Changing a nanobody's loops against an AIG2-like protein

The target is a gamma-glutamylcyclotransferase AIG2-like domain-containing protein from Geminocystaceae, possibly a single domain of it: MIRVFVYGTLKPGGKYYKIYCQGKTLREIECWTKGKLFALSVGYPAMVKGEDQVFGYLLSFASFKDVENLDKLEGYSGIPYSPSNEYDRVKIMVYDEANQPIEDAWAYFMTEQKVKTLNGVYLPSGQWNG

The starting binder is a nanobody (VHH): QVQLVESGGGLVQAGGSLRLSCAASGRLFSRYTMGWYRQAPGKQRELVAAISRFGATFYGDFVKGRFTISRGNAKNTVYLQMNSLSVEDTAVYYCAATPGPLGALLGDDPDPDVYWGQGTQVTVSS

The two are predicted to dock like this:
Amino acid sequence: MIRVFVYGTLKPGGKYYKIYCQGKTLREIECWTKGKLFALSVGYPAMVKGEDQVFGYLLSFASFKDVENLDKLEGYSGIPYSPSNEYDRVKIMVYDEANQPIEDAWAYFMTEQKVKTLNGVYLPSGQWNG
Amino acid sequence: QVQLVESGGGLVQAGGSLRLSCAASGRLFSRYTMGWYRQAPGKQRELVAAISRFGATFYGDFVKGRFTISRGNAKNTVYLQMNSLSVEDTAVYYCAATPGPLGALLGDDPDPDVYWGQGTQVTVSS
Repeated sequence: MIRVFVYGTLKPGGKYYKIYCQGKTLREIECWTKGKLFALSVGYPAMVKGEDQVFGYLLSFASFKDVENLDKLEGYSGIPYSPSNEYDRVKIMVYDEANQPIEDAWAYFMTEQKVKTLNGVYLPSGQWNG
Repeated sequence: QVQLVESGGGLVQAGGSLRLSCAASGRLFSRYTMGWYRQAPGKQRELVAAISRFGATFYGDFVKGRFTISRGNAKNTVYLQMNSLSVEDTAVYYCAATPGPLGALLGDDPDPDVYWGQGTQVTVSS
């Protein structure tokens, strides 16, 4: 079982959920992780490393093939921090509404420099509703 | 608005090479994911290649290392270098652009927000 935290277009009801997630997950749980959330000028969000609460879902996939498809969507090469990456897939802890750790998960992070390049606007709520 | 104009299509013998260009108008090129699709008669449109703003690339499985997508941001142009062409590559090739991430172009049914060029015919003779 491969766990991925999603906070943007891959959330249930999000733009890419039906294509990449629907029918492929064994479990979907509302949760949060530590980070700092931005809305990008290009119309989708990005999370950078930080200490804010960023809210989303823990999606549990049965197959790593489905995670490889997420890597393609997010422009992750498999090599962390390659300059051509859009996002980097990193392991993080997710927390429940009582702030108790649930488990480790993969999540897609953008570097601060790339967020700046895409004119990111800070979202202090830690929620992206777009 | 983005306007896309393809060029470089034509007739080529099997085993030959061809380079497609797509000139984008407007100030938005550097913000966009760009790609090439193709459609043969009687077939569905299929993704050939895509390239993100940061240079991440994706190729359809049928490409098998024969094609290379690249972008010249200073010239607002995306290119498709096509080598080792076969008759099966005969199609109309379309340039595509989207503000979305690389995955917005990964699939044969791309996001409705995609801008399309008019297409350029590539014909490979035996």

Residues are numbered sequentially along each chain, not by an antibody scheme. Nothing here comes from a binding experiment; every structure and outcome is a prediction.

The site consists mostly of target loops and helices. In the binder's CDR1, R31 hydrogen-bonds to target S41. In CDR2, R53 rests on target L118, F54 lies against target S84, E86, K114, T117 and L118, and F58 meets target K72. In CDR3, P101 contacts target Y16, Y44 and L73, L102 touches target G75, and L106 leans on target K72. The backbone of binder G103 hydrogen-bonds to target Y20 and L73. Binder D111 and D113 form salt bridges with target K15, and D111 also hydrogen-bonds to target Y16.

Each variant is made from and compared with the reference, the best design so far, which is initially the starting nanobody.

1. S52R+G55I, in CDR2, is far inferior by the score. Binder S52 and G55 both graze target S84, with S52 also near target E86, and after the changes the nanobody cannot be placed reliably. Two bulky side chains may not fit where small residues sit, although neither change can be blamed individually.

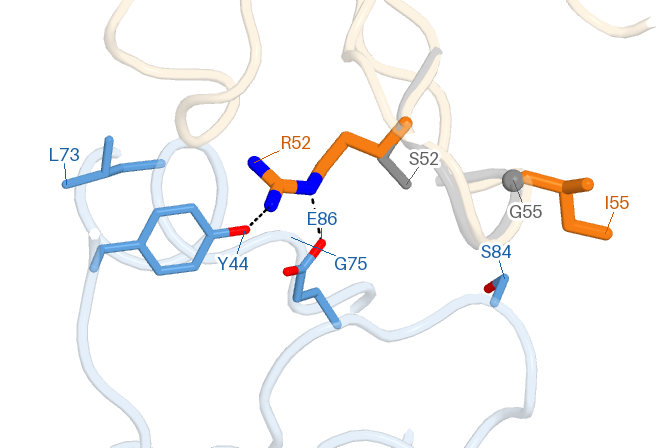
S52R+G55I is shown with old side chains in gray, new ones in orange, and target Y44, L73, G75, S84 and E86 in blue. These views use one predicted model apiece and draw its polar contacts as dashes; the discussion ignores those that don't recur across predictions.

2. With T33R+A104M, the modelled interface deteriorates sharply. In the reference, T33 in CDR1 has no consistent partner, and A104 in CDR3 only brushes target Y16 and L73. The variant yields no dependable pose. Crowding is a possible cause, since a residue with few contacts does not necessarily have room to grow.

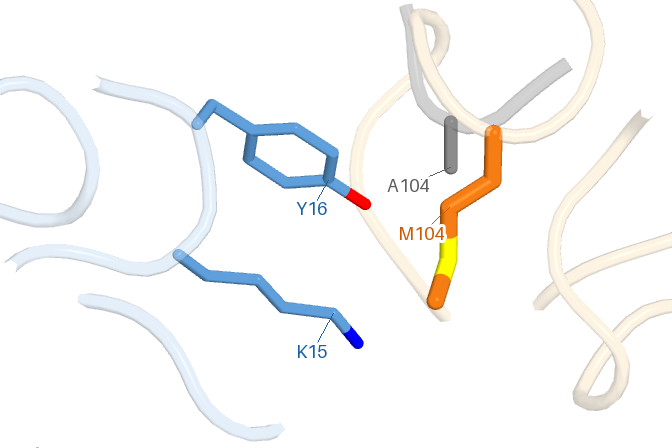
A104M is shown beside target K15 and Y16.

3. R31L+G100F scores about level with the reference and is not kept. In CDR1, L31 trades the arginine's hydrogen bond to target S41 for nonpolar contact with target V42. In CDR3, F100 lies against target K15 and Y44, where glycine hardly reaches Y44. Binder P99 also gains target V42, but P101 loses target Y16 and L102 loses target G75, so gains and losses may cancel.

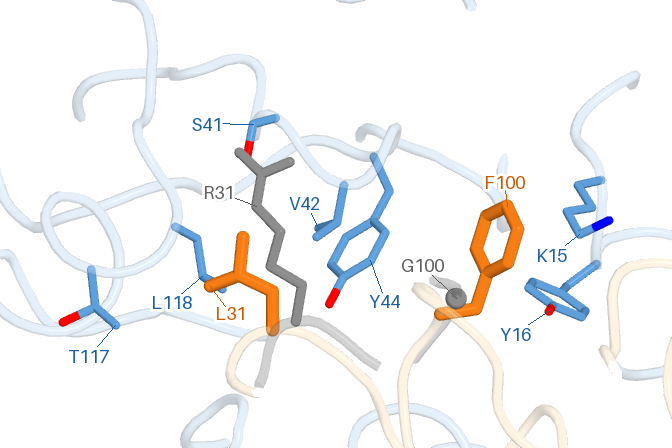
R31L+G100F is shown among target K15, Y16, S41, V42, Y44, T117 and L118.

4. R53S+F54M proves far inferior by the score. These CDR2 changes replace the arginine on target L118 and the ring that spans target S84, E86, K114, T117 and L118, and no trustworthy pose remains. A short serine and a flexible methionine probably cannot cover the same surface, though their separate costs are unknown.

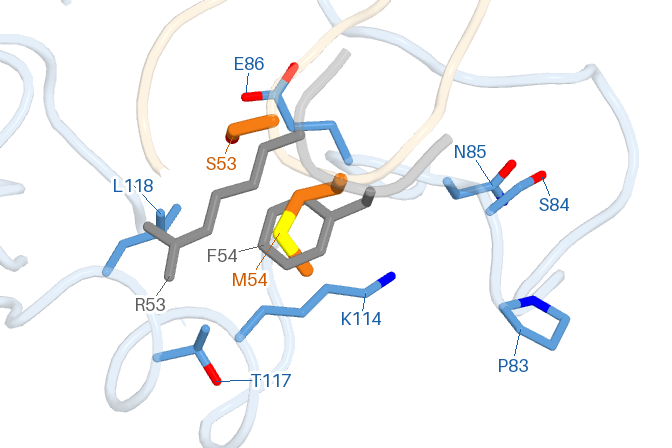
R53S+F54M is shown with target residues including S84, E86, K114, T117 and L118.

5. A104P alone makes the modelled interface deteriorate severely. Alanine has only glancing contact with target Y16 and L73, yet with proline the complex has no reliable arrangement. Proline restricts the backbone and removes its amide hydrogen, which may distort CDR3 right beside the hydrogen bonds made by binder G103.

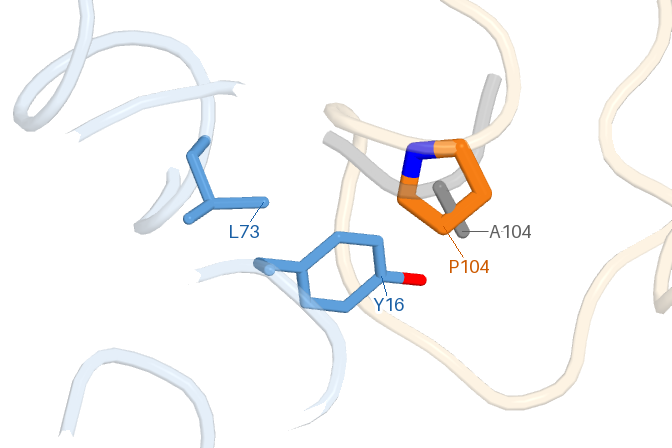
A104P is shown next to target Y16 and L73.

6. With A56L, the modelled interface improves, and this variant becomes the reference. The CDR2 alanine scarcely reaches target G75 and S84, whereas leucine settles against both and against target S77. The longer nonpolar side chain appears to fill space along this target loop, outweighing the loss of contact between binder L102 and target G75.

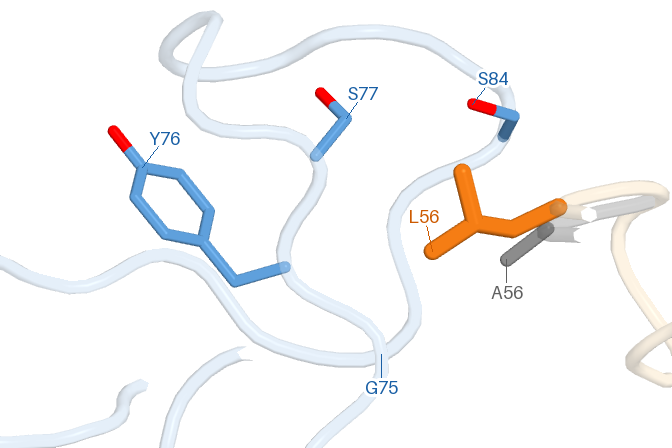
A56L is shown with target G75, Y76, S77 and S84.

7. F58Y+L106I leaves the score essentially unchanged, so the reference stands. Binder positions 58 in CDR2 and 106 in CDR3 both rest on target K72, before and after. Tyrosine keeps the aromatic ring and isoleucine keeps the aliphatic bulk, and either can suit the long hydrocarbon stem of a lysine.

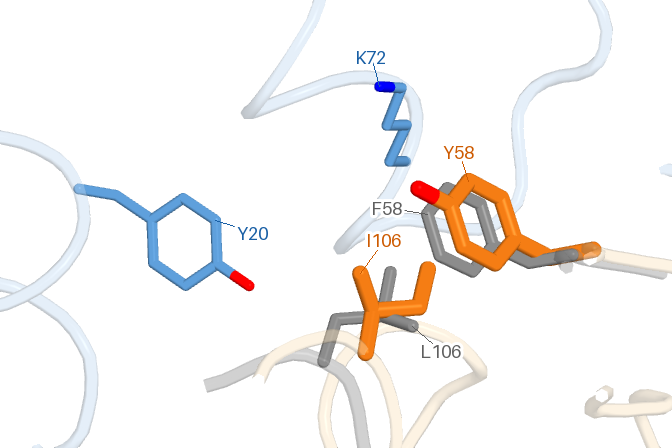
F58Y+L106I is shown with target Y20 and K72.

8. L106I by itself is also on a par with the reference and is set aside. Isoleucine holds the contact with target K72, and binder L102 regains target G75. That recovered contact brings no evident benefit, which suggests that it contributes little.

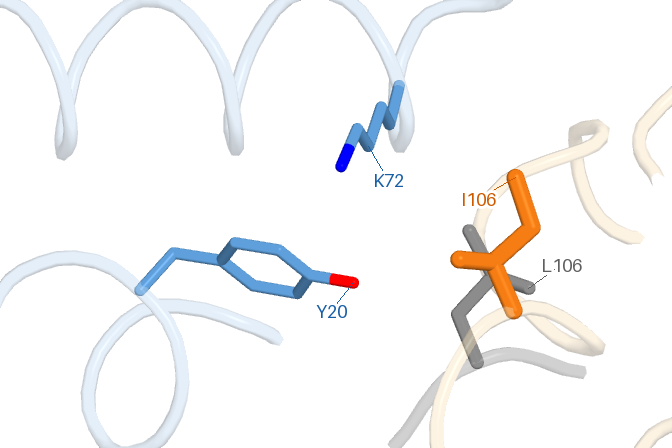
L106I is shown near target Y20 and K72.

9. F58Y+P99L is superior by the score, and both changes join A56L in the reference. Binder Y58 stays on target K72, as phenylalanine does. In CDR3, P99 only skims target V42 and Y44, while L99 makes fuller nonpolar contact with V42. Variants 7 and 8 suggest that F58Y is neutral, so the new leucine contact is a plausible explanation, but P99L is not tested alone.

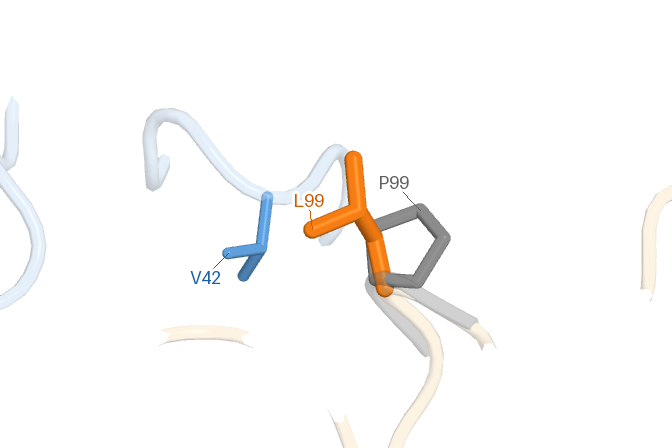
P99L is shown beside target V42.

10. Under L56T+G103Y, the modelled interface deteriorates greatly. Binder T56 hydrogen-bonds to the backbone of target G75 and S84, but of leucine's packing partners it keeps only G75. Binder Y103 hydrogen-bonds to target T9 and, through its backbone, to target Y20, while lying against target Y16, Y20, L73 and E74. However, glycine's backbone bond to target L73 disappears, binder P101 loses L73 too, and binder L106 moves from target K72 to L73. The new contacts may come at the price of a displaced CDR3 and poorer CDR2 packing; either change could be responsible.

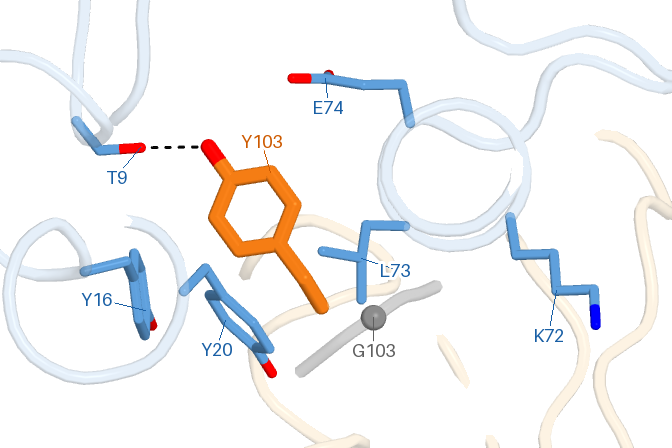
G103Y is shown among target T9, Y16, Y20, K72, L73 and E74.

11. Y58E+D113I is inferior by the score. Although glutamate could in principle pair with a lysine, binder E58 hardly meets target K72, and I113 gives up the salt bridge to target K15. Binder D109 steps in to engage target K15 and Y16, but D111 loses its hydrogen bond to target Y16, G103 its backbone bond to target L73, and L106 its contact with target K72. Removing the ring and the charge together seems to unsettle much of CDR3.

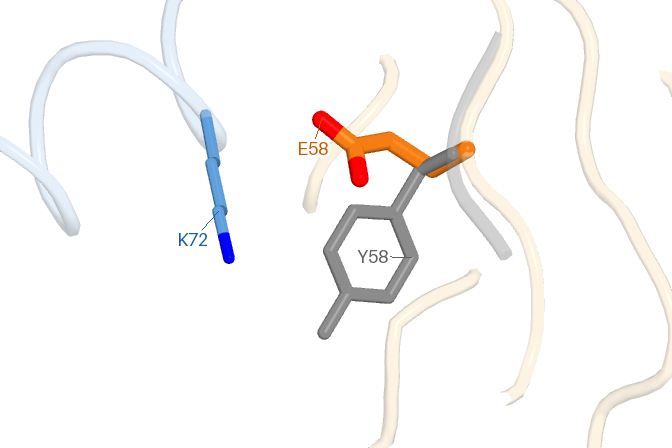
Y58E is shown beside target K72.

12. L106I, now made in the reference that carries Y58 and L99, again makes no appreciable difference to the score. Both isomers lie against target K72, which apparently tolerates either branching pattern. Leucine stays.

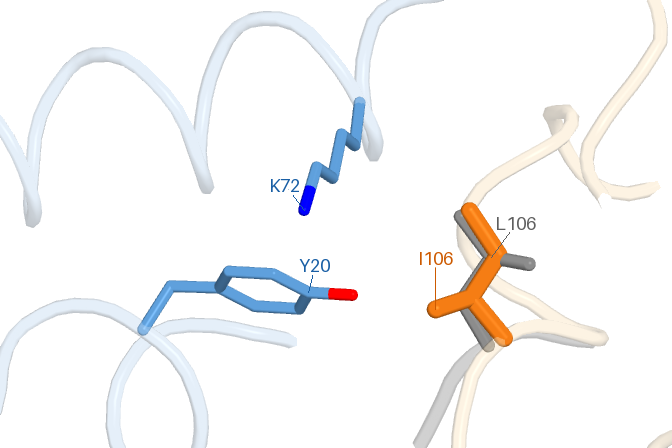
L106I is shown alongside target Y20 and K72.

13. With L28T, the modelled interface holds steady, and the change is not carried forward. Neither leucine nor threonine at this CDR1 position makes lasting contact with the target, which probably explains why size and polarity matter little in this exchange.

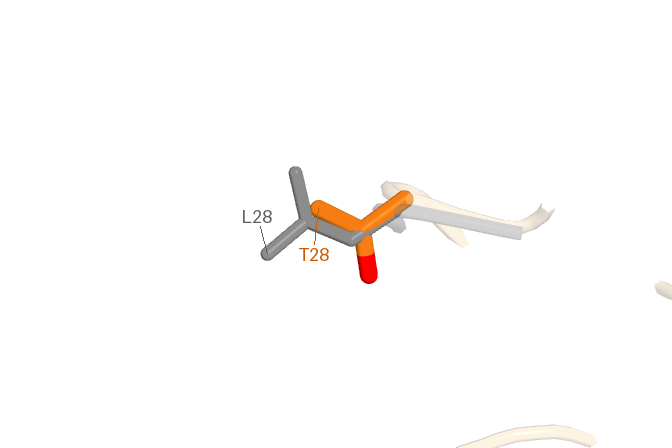
L28T is shown with no target residue near enough to be drawn.

14. R53V is inferior to the reference by the score. By this stage, binder R53 does more than in the starting model: it lies against target V42 and L118, hydrogen-bonds to target Y44 and forms a salt bridge with target E86. Valine retains only a faint touch on L118, and a contact gained between binder F54 and target T117 does not compensate. Arginine likely suits this spot because it offers both a long nonpolar stem and a charged tip.

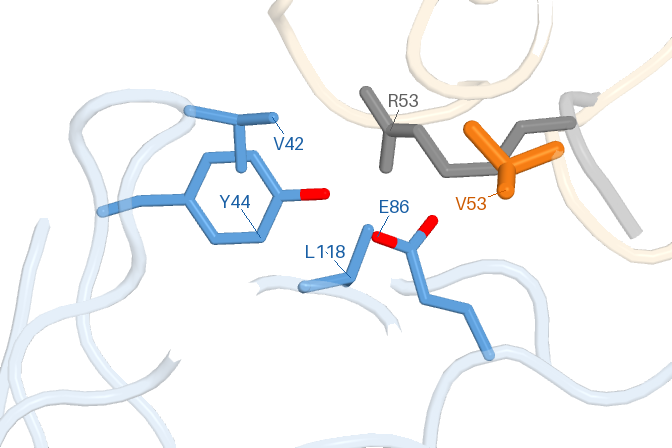
R53V is shown with target V42, Y44, E86 and L118.

15. R31L+D108P improves the modelled interface, and both changes enter the reference. Binder L31 gives up the hydrogen bond to target S41 and only grazes target S41, V42, T117 and L118. Position 108 in CDR3 has no stable target contact as either aspartate or proline. The contacts do not explain the gain. Proline might stiffen the loop in a useful shape, but neither change is tested alone.

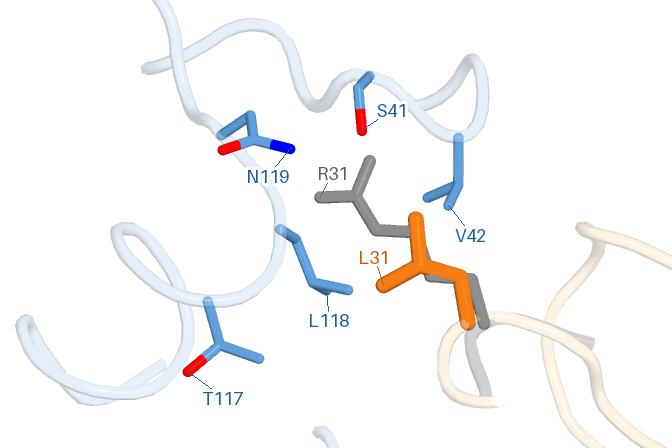
R31L is shown near target S41, V42, T117, L118 and N119.

16. L56N+A104V comes out far inferior by the score. Binder N56 keeps target S84 but loses target G75 and S77, while V104 presses on target Y16, which alanine only brushes. Elsewhere, binder L31 gains target V42 and P101 gains target E86, but Y58 leaves target K72. Lost leucine packing, crowding at position 104, or both may shift the nanobody on the site.

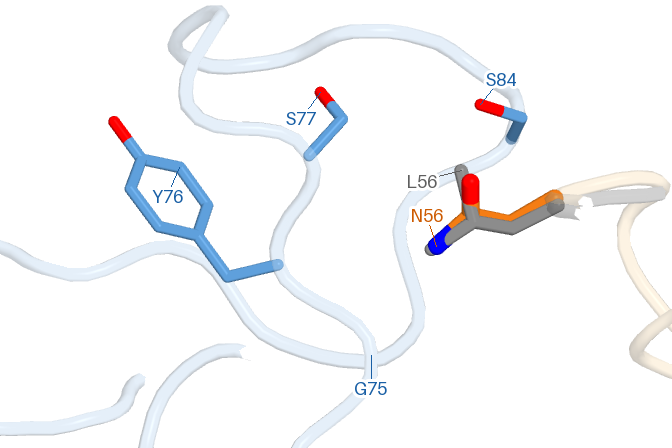
L56N is shown with target G75, Y76, S77 and S84.

The best design overall carries R31L+A56L+F58Y+P99L+D108P, is far superior to the start by the score, and has a confidently predicted interface: QVQLVESGGGLVQAGGSLRLSCAASGRLFSLYTMGWYRQAPGKQRELVAAISRFGLTYYGDFVKGRFTISRGNAKNTVYLQMNSLSVEDTAVYYCAATLGPLGALLGPDPDPDVYWGQGTQVTVSS

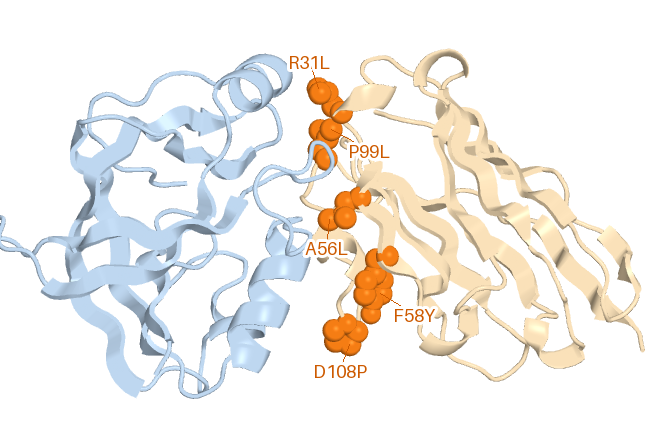
The whole final complex is shown with the target in pale blue, the binder in pale orange, and side chains that differ from the start as orange spheres.

Against this target, the predictions favor an interface carried by CDR2 and CDR3. In CDR2, they favor arginine at 53, reaching target Y44 and E86, and leucine at 56, covering target G75, S77 and S84. The best design also keeps aromatic rings at 54, against target S84, E86, K114 and L118, and at 58, where phenylalanine or tyrosine meets target K72. In CDR3, the favored pattern has leucine at 99 on target V42, proline at 101 on target Y44 and L73, glycine at 103 bonded to the target backbone, and alanine at 104. Leucine or isoleucine serves at 106, and aspartates at 111 and 113 pair with target K15. Binder L31 and P108 are favored as a pair, for unclear reasons.

The predictions argue directly against valine at binder position 53 and proline at 104. Less certainly, because the evidence comes from paired changes, they discourage bulk at 33, 52, 55, 103 and 104, short polar side chains at 56, and removal of the rings at 54 and 58 or the charge at 113. They tend to favor added nonpolar packing that leaves the existing salt bridges and the backbone bond to target L73 in place.